User: The target is small ribosomal subunit protein bS18 from Actinomycetota.

Target sequence: MAMKRNYNKKHRAEQGRRPKKNPLVAAGVEHVDYKDVNLLRQFISDRGKIRSRRVTGLTPQQQREVAVAVKNAREMALLPFTSR

Starting nanobody, numbered sequentially: QVQLQESGGGLVQAGGSLRLSCAASERISDNYTMGWFRQGPGKEREFAAAIFLLIGNTYYADSVKGRFTISRDNDKNTVYLQMNSLKPDDTAVYYCAAMRLRIGGNYYSPRDYDYWGQGTQVTVSS

In silico complex, binder last:
Amino acid sequence: MAMKRNYNKKHRAEQGRRPKKNPLVAAGVEHVDYKDVNLLRQFISDRGKIRSRRVTGLTPQQQREVAVAVKNAREMALLPFTSR
Amino acid sequence: QVQLQESGGGLVQAGGSLRLSCAASERISDNYTMGWFRQGPGKEREFAAAIFLLIGNTYYADSVKGRFTISRDNDKNTVYLQMNSLKPDDTAVYYCAAMRLRIGGNYYSPRDYDYWGQGTQVTVSS
């Protein structure tokens, strides 16, 4: 029983599931600035909801930071509700 | 590094459709924004459409919204621009471009794009 579960877990992990590379690390971004609206748009839908971490490749902490920054950007009228 | 090549341009009558393709020389990272820009006779290069490869969001200039659709293939080497209901004002050289995700990057500004194709001519006759 335990040997079977360990094999299946190991086999599934080895089937080429690759986490997305963290895009903020790749861009050299240490802090998400609510004033950089074009950066924020990379992680949100047109409705302003942050996409899932599987899509964004962000850590949970970065995901929350982006969500707060998007809210702040909209409150400061830096993000439009429609595409340009 | 990344080389982009457009194809699919040509002559078409008003109301017609064309599909432009932008082939990349290598697989493009999800951290890129791909854009289509156009330059009409005597005009500056202007934004037409963009796609954020990370999340799949698309953006369009008001002049083409509802008529043009940007998309990518599943292997991420090719980006398309489907152009429907073409008008003579759509006559231009169409350029494919790529921008790395970075601080201050602006998807509708040609100055912020790092790599450009050579362009493909689209001519829409009356």

Every structure and binding outcome here comes from computation, not experiment.

The first mutant is Y59L with L101E. Binder Y59 grazes target R41, and L101 in CDR3 packs against target L39 and Q42. Is predicted binding worse or better?

Advisor: Worse, with no reliable pose. Glutamate may put a charge where a greasy side chain fits, though Y59L could contribute.

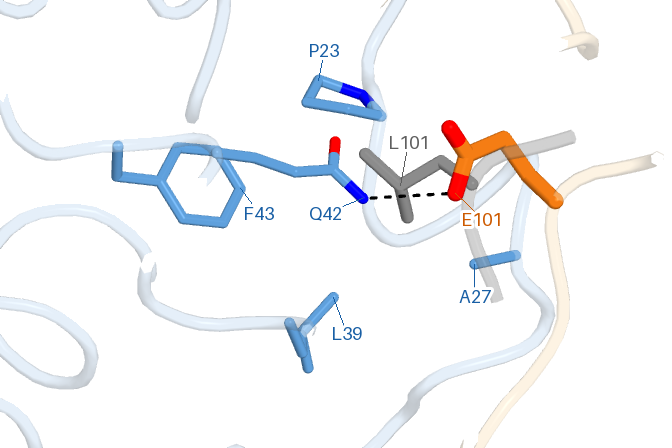
L101E near target L39 and Q42, with the old side chain gray, the new one orange and target residues blue. These views use one predicted model apiece and draw its polar contacts as dashes; the text goes by what most predictions agree on, which may be fewer bonds.

User: Would I55Y, N106H and Y107P be a step backward? Binder I55 in CDR2 nestles against target Q42, F43, I44, R51 and V55, while N106 and Y107 brush target N38.

Advisor: Yes, predicted binding worsens greatly, and the placement is uncertain. Proline might distort CDR3, but no mutation is isolated.

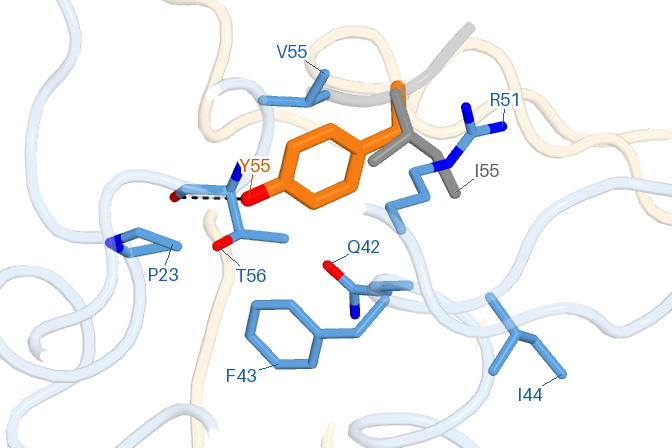
I55Y among target Q42, F43, R51 and V55.

User: What do D30Q, I55T and Y107L do to affinity? Binder D30 in CDR1 forms a salt bridge with target K20; I55 and Y107 sit as before.

Advisor: They lower predicted affinity sharply, leaving no dependable pose. Threonine may be too small and polar for the patch around target F43.

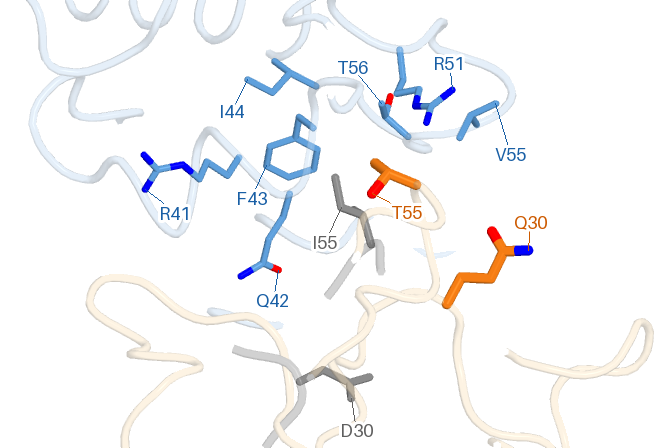
I55T and D30Q, with target F43, I44, R51 and V55.

User: Are Y59D and I103N likely to make the binder stickier? Binder Y59 skims target R41, and I103 in CDR3 rests on target V29.

Advisor: No, it is predicted to be less sticky. Without a trustworthy pose, the contacts don't explain why.

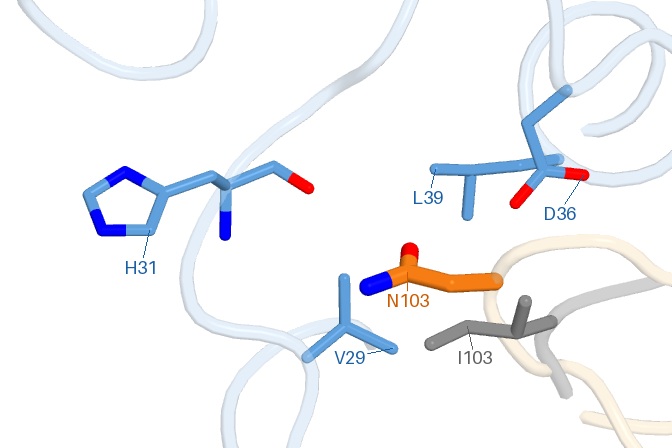
I103N near target V29, H31 and D36.

User: Would L54F, N57R and Y107A raise or lower binding? In CDR2, L54 packs against target P23, F43 and T56, and N57 hydrogen-bonds to the target's I44 backbone. Binder Y107 brushes target N38 and R41.

Advisor: Lower it greatly, the predictions say, with no settled pose. Phenylalanine may crowd its site, or arginine may be repelled by target R51.

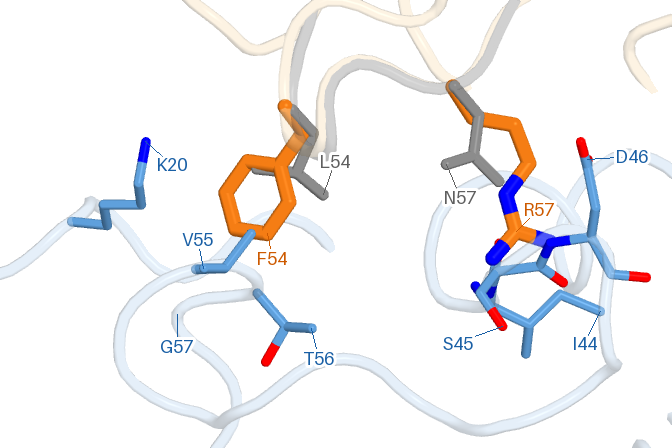
L54F and N57R laid onto the earlier pose, with target K20, I44, D46 and T56.

User: Consider I55Y with I103N, replacing the binder's isoleucines against target F43 and V29, respectively. Does that raise, lower or preserve binding?

Advisor: It raises predicted binding, and this mutant becomes the template. Binder Y55 packs against target Q42, F43, R51 and V55 and hydrogen-bonds to the T56 backbone. Binder N103 hydrogen-bonds to target D36 and the H31 backbone.

The pose shifts: binder N57 gains a hydrogen bond to target R51 and L101 reaches target A27, while D30 loses its salt bridge and L54 leaves target F43 and T56. The new polar contacts plausibly outweigh the losses. Both mutations appeared in weaker mutants, so their company seems to matter.

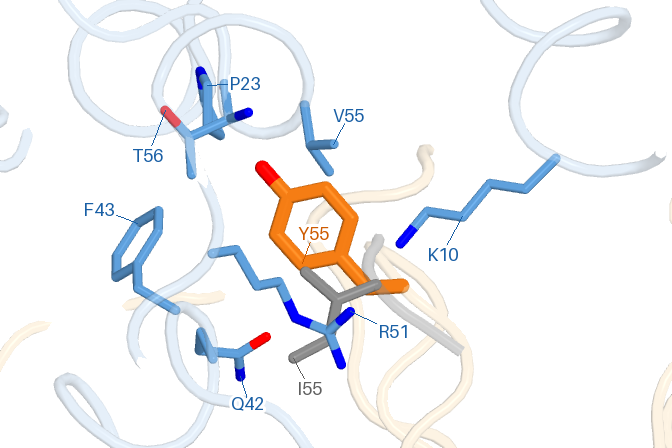
I55Y with target Q42, F43, R51, V55 and T56.

User: Is binding worse or better with L101Y and N103D? Binder L101 now touches target P23, A27, L39 and Q42, and N103 bonds to target H31 and D36.

Advisor: Far worse in the prediction, with no credible pose. Aspartate would face the like charge of target D36, and tyrosine may be too bulky.

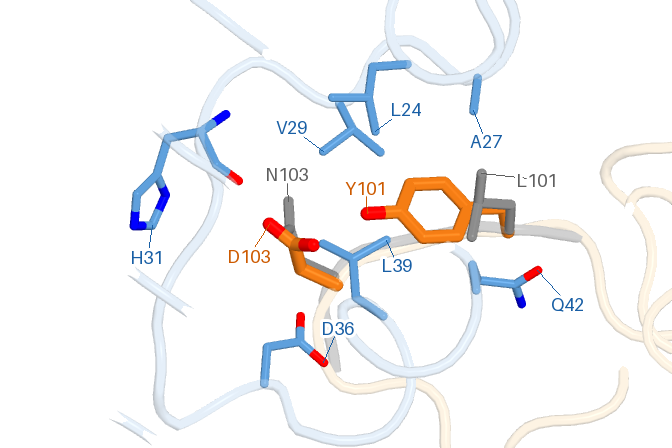
N103D and L101Y laid onto the earlier pose, with target H31, D36, L39 and Q42.

User: Would L101H and G104L be a step backward? Binder L101 lies against target L39, and the G104 backbone hydrogen-bonds to target D36.

Advisor: Yes, a large predicted one, and the pose is unresolved. Histidine is more polar than leucine, and the loop may need glycine's flexibility.

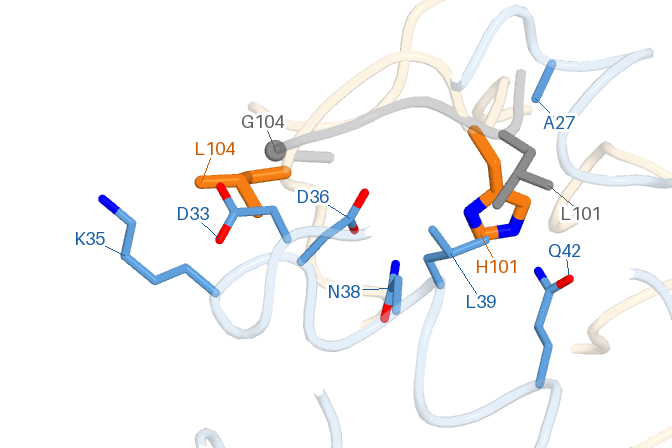
L101H and G104L near target D36, N38 and L39.

User: What do L54V and Y108F do to affinity? Binder L54 leans on target P23, and Y108 in CDR3 just reaches target N38.

Advisor: Predicted affinity falls steeply, with no firm placement. Valine may be too short, but these modest contacts don't explain so large a drop.

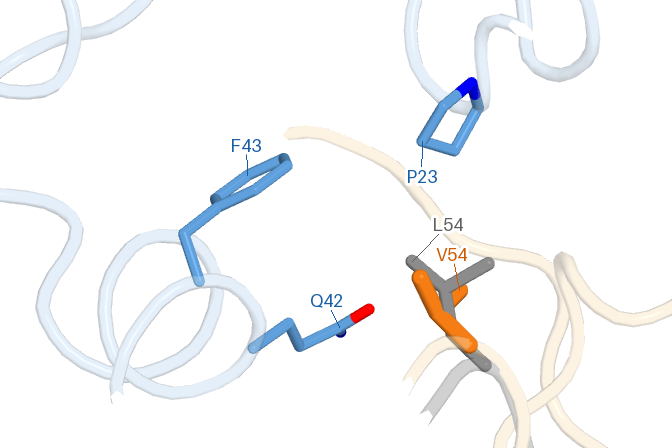
L54V near target P23, Q42 and F43.

User: Are L101V, N103P and G104D likely to make it stickier? Binder L101 covers target L39, while N103 and G104 both bond to target D36.

Advisor: No, far less sticky by prediction, and no convincing pose emerges. Proline cannot donate asparagine's hydrogen bonds, and aspartate may repel target D36.

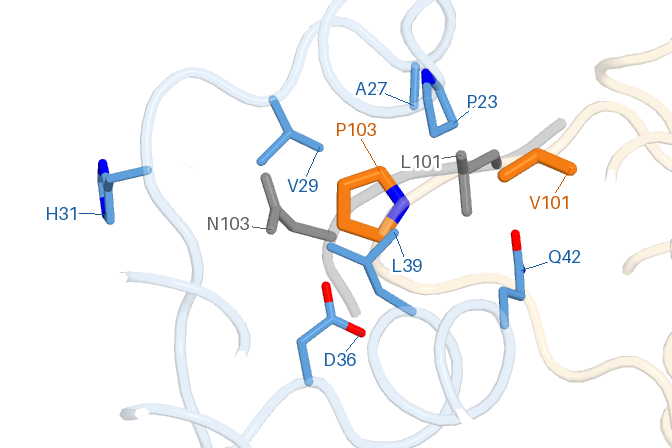
N103P and L101V with target H31, D36 and L39.

User: Would L54P and N103G raise or lower binding? Binder L54 meets target P23, and N103 links to target H31 and D36.

Advisor: Lower it markedly, in a prediction with no clear pose. Glycine removes the bonding side chain, and proline may reshape CDR2.

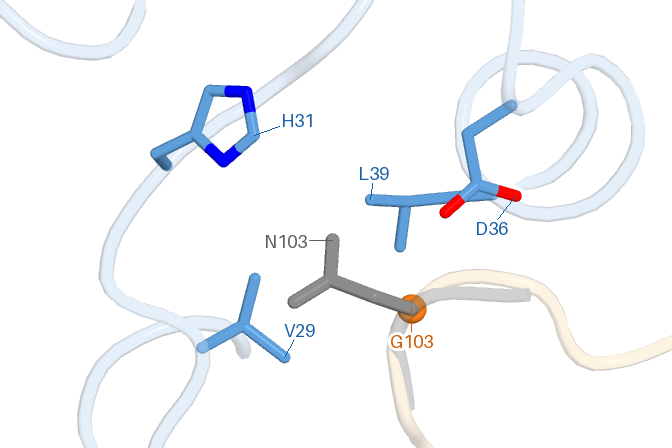
N103G laid onto the earlier pose, with target V29, H31 and D36.

User: Consider R27Y, N31L and L54S. In CDR1, R27 has no lasting target contact and N31 hydrogen-bonds to the backbone of target P23, which binder L54 also touches. Is binding raised, lowered or preserved?

Advisor: Predicted binding is much lower, and the pose is doubtful. Losing both the hydrogen bond and the greasy contact may loosen the hold on target P23.

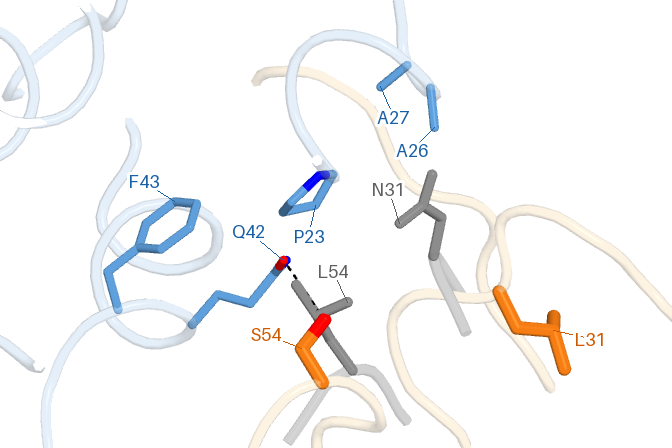
L54S and N31L near target P23, A26 and A27.

User: Is binding worse or better with Y55I and Y107E? Binder Y55 lies against target F43 and bonds to the T56 backbone; Y107 packs against target N38.

Advisor: Worse, as modelled. Binder I55 recovers its original contacts and E107 forms a salt bridge with target R41, but the pose shifts and N103 loses its bond to target H31. The salt bridge apparently cannot make up for the tyrosines.

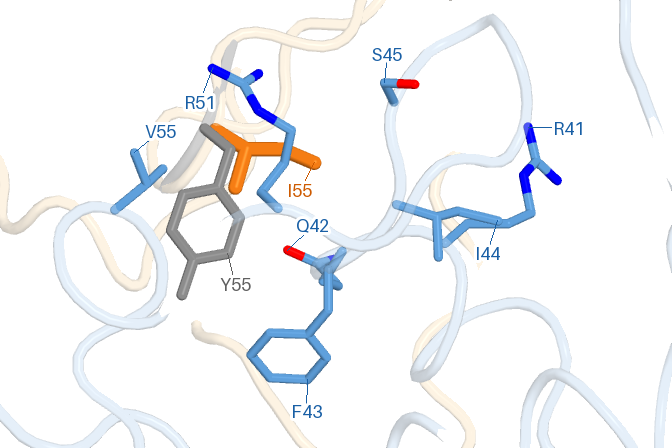
Y55I, with the old binder laid onto the new pose, near target F43, I44 and R51.

User: Would L54Y and Y55S be a step backward? Binder L54 contacts target P23, and Y55 spans target Q42, F43, R51 and V55.

Advisor: Yes, predicted binding worsens severely, without a reliable pose. Serine probably leaves that patch uncovered, and tyrosine may not fit at 54.

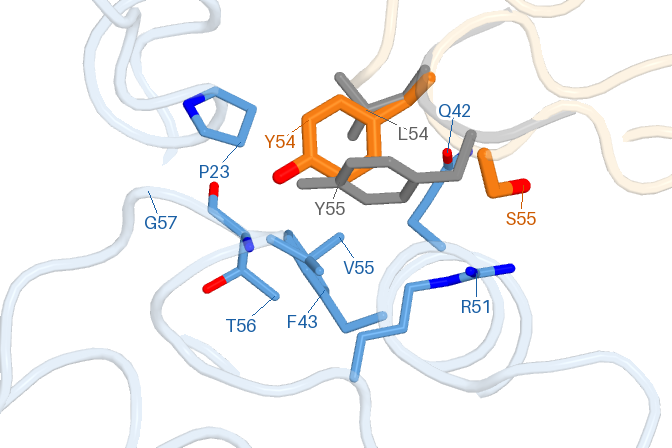
Y55S and L54Y laid onto the earlier pose, with target P23, F43, R51 and V55.

User: What do L54F, N57R and R102F do to affinity? Binder L54 touches target P23, N57 bonds to target R51 and the R41 and I44 backbones, and R102 grazes target V29 and D36.

Advisor: They cut predicted affinity heavily, leaving the placement unsure. L54F and N57R again lose together, perhaps through crowding or repulsion from target R51.

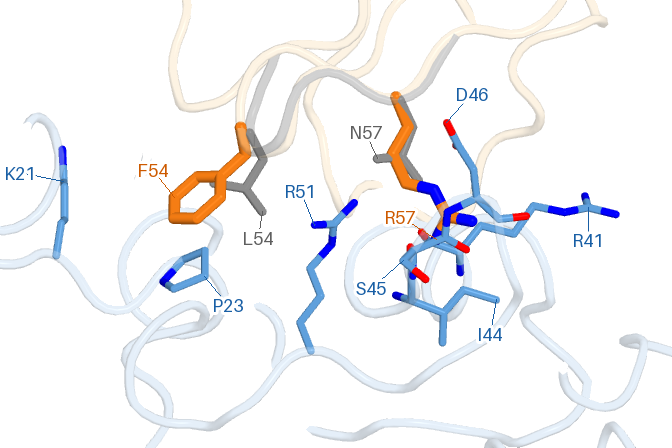
N57R and L54F laid onto the earlier pose, with target P23, R41, D46 and R51.

User: Are N57D, Y59D and N106H likely to make it stickier? Binder N57 bonds to target R41, I44 and R51, Y59 now packs against target R41, and N106 hydrogen-bonds to target N38.

Advisor: Yes, much stickier by prediction, making this the new template. Binder D57 forms a salt bridge with target R51, packs against S45 and D46, and bonds to the D46 backbone despite the like charge. Binder D59 only brushes target R41, and H106 packs against target V37.

Binder T33 gains a hydrogen bond to target N38, the T58 backbone bonds to target R41, and L54 meets target Q42. Binder Y55 loses its bond to target T56, and L101 leaves target A27. The salt bridge is a plausible driver, though no mutant isolates it.

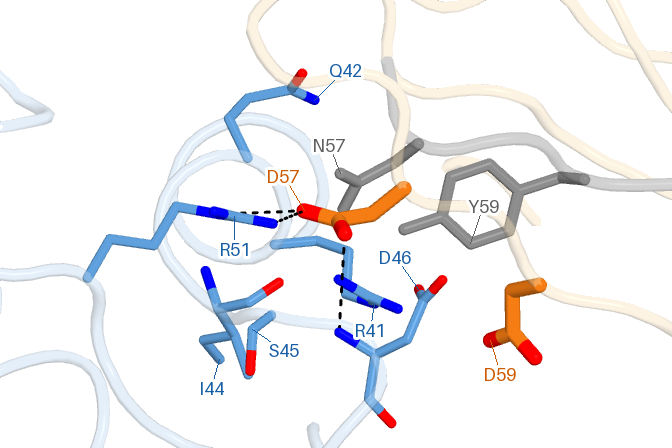
N57D and Y59D with target R41, S45, D46 and R51.

User: Which design is best overall?

Advisor: That last mutant, carrying I55Y, N57D, Y59D, I103N and N106H. It has a confidently modelled interface and is predicted to bind far better than the start.

Final sequence: QVQLQESGGGLVQAGGSLRLSCAASERISDNYTMGWFRQGPGKEREFAAAIFLLYGDTDYADSVKGRFTISRDNDKNTVYLQMNSLKPDDTAVYYCAAMRLRNGGHYYSPRDYDYWGQGTQVTVSS

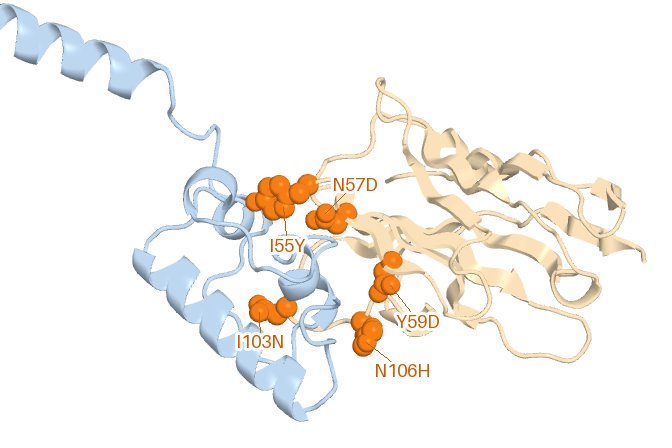
The final complex, target pale blue and binder pale orange, with side chains that differ from the start as orange spheres.

User: What does this target want from a binder?

Advisor: In CDR2, the predictions favor leucine at 54 against target P23, tyrosine at 55 over target F43 and V55, and aspartate at 57 facing target R51. Binder T33 and F52 also engage target Q42.

In CDR3, they favor leucine at 101 against target L39, asparagine at 103 bonding to target H31 and D36, and glycines at 104 and 105 bonding through their backbones along target D36 to N38. Binder H106 packs against target V37, and Y107 against target N38 and R41.

They disfavor replacing binder L54, L101, G104 or Y107, small polar residues at 55, arginine at 57, and acids facing target D36. Every mutant combines mutations, so each preference is an inference.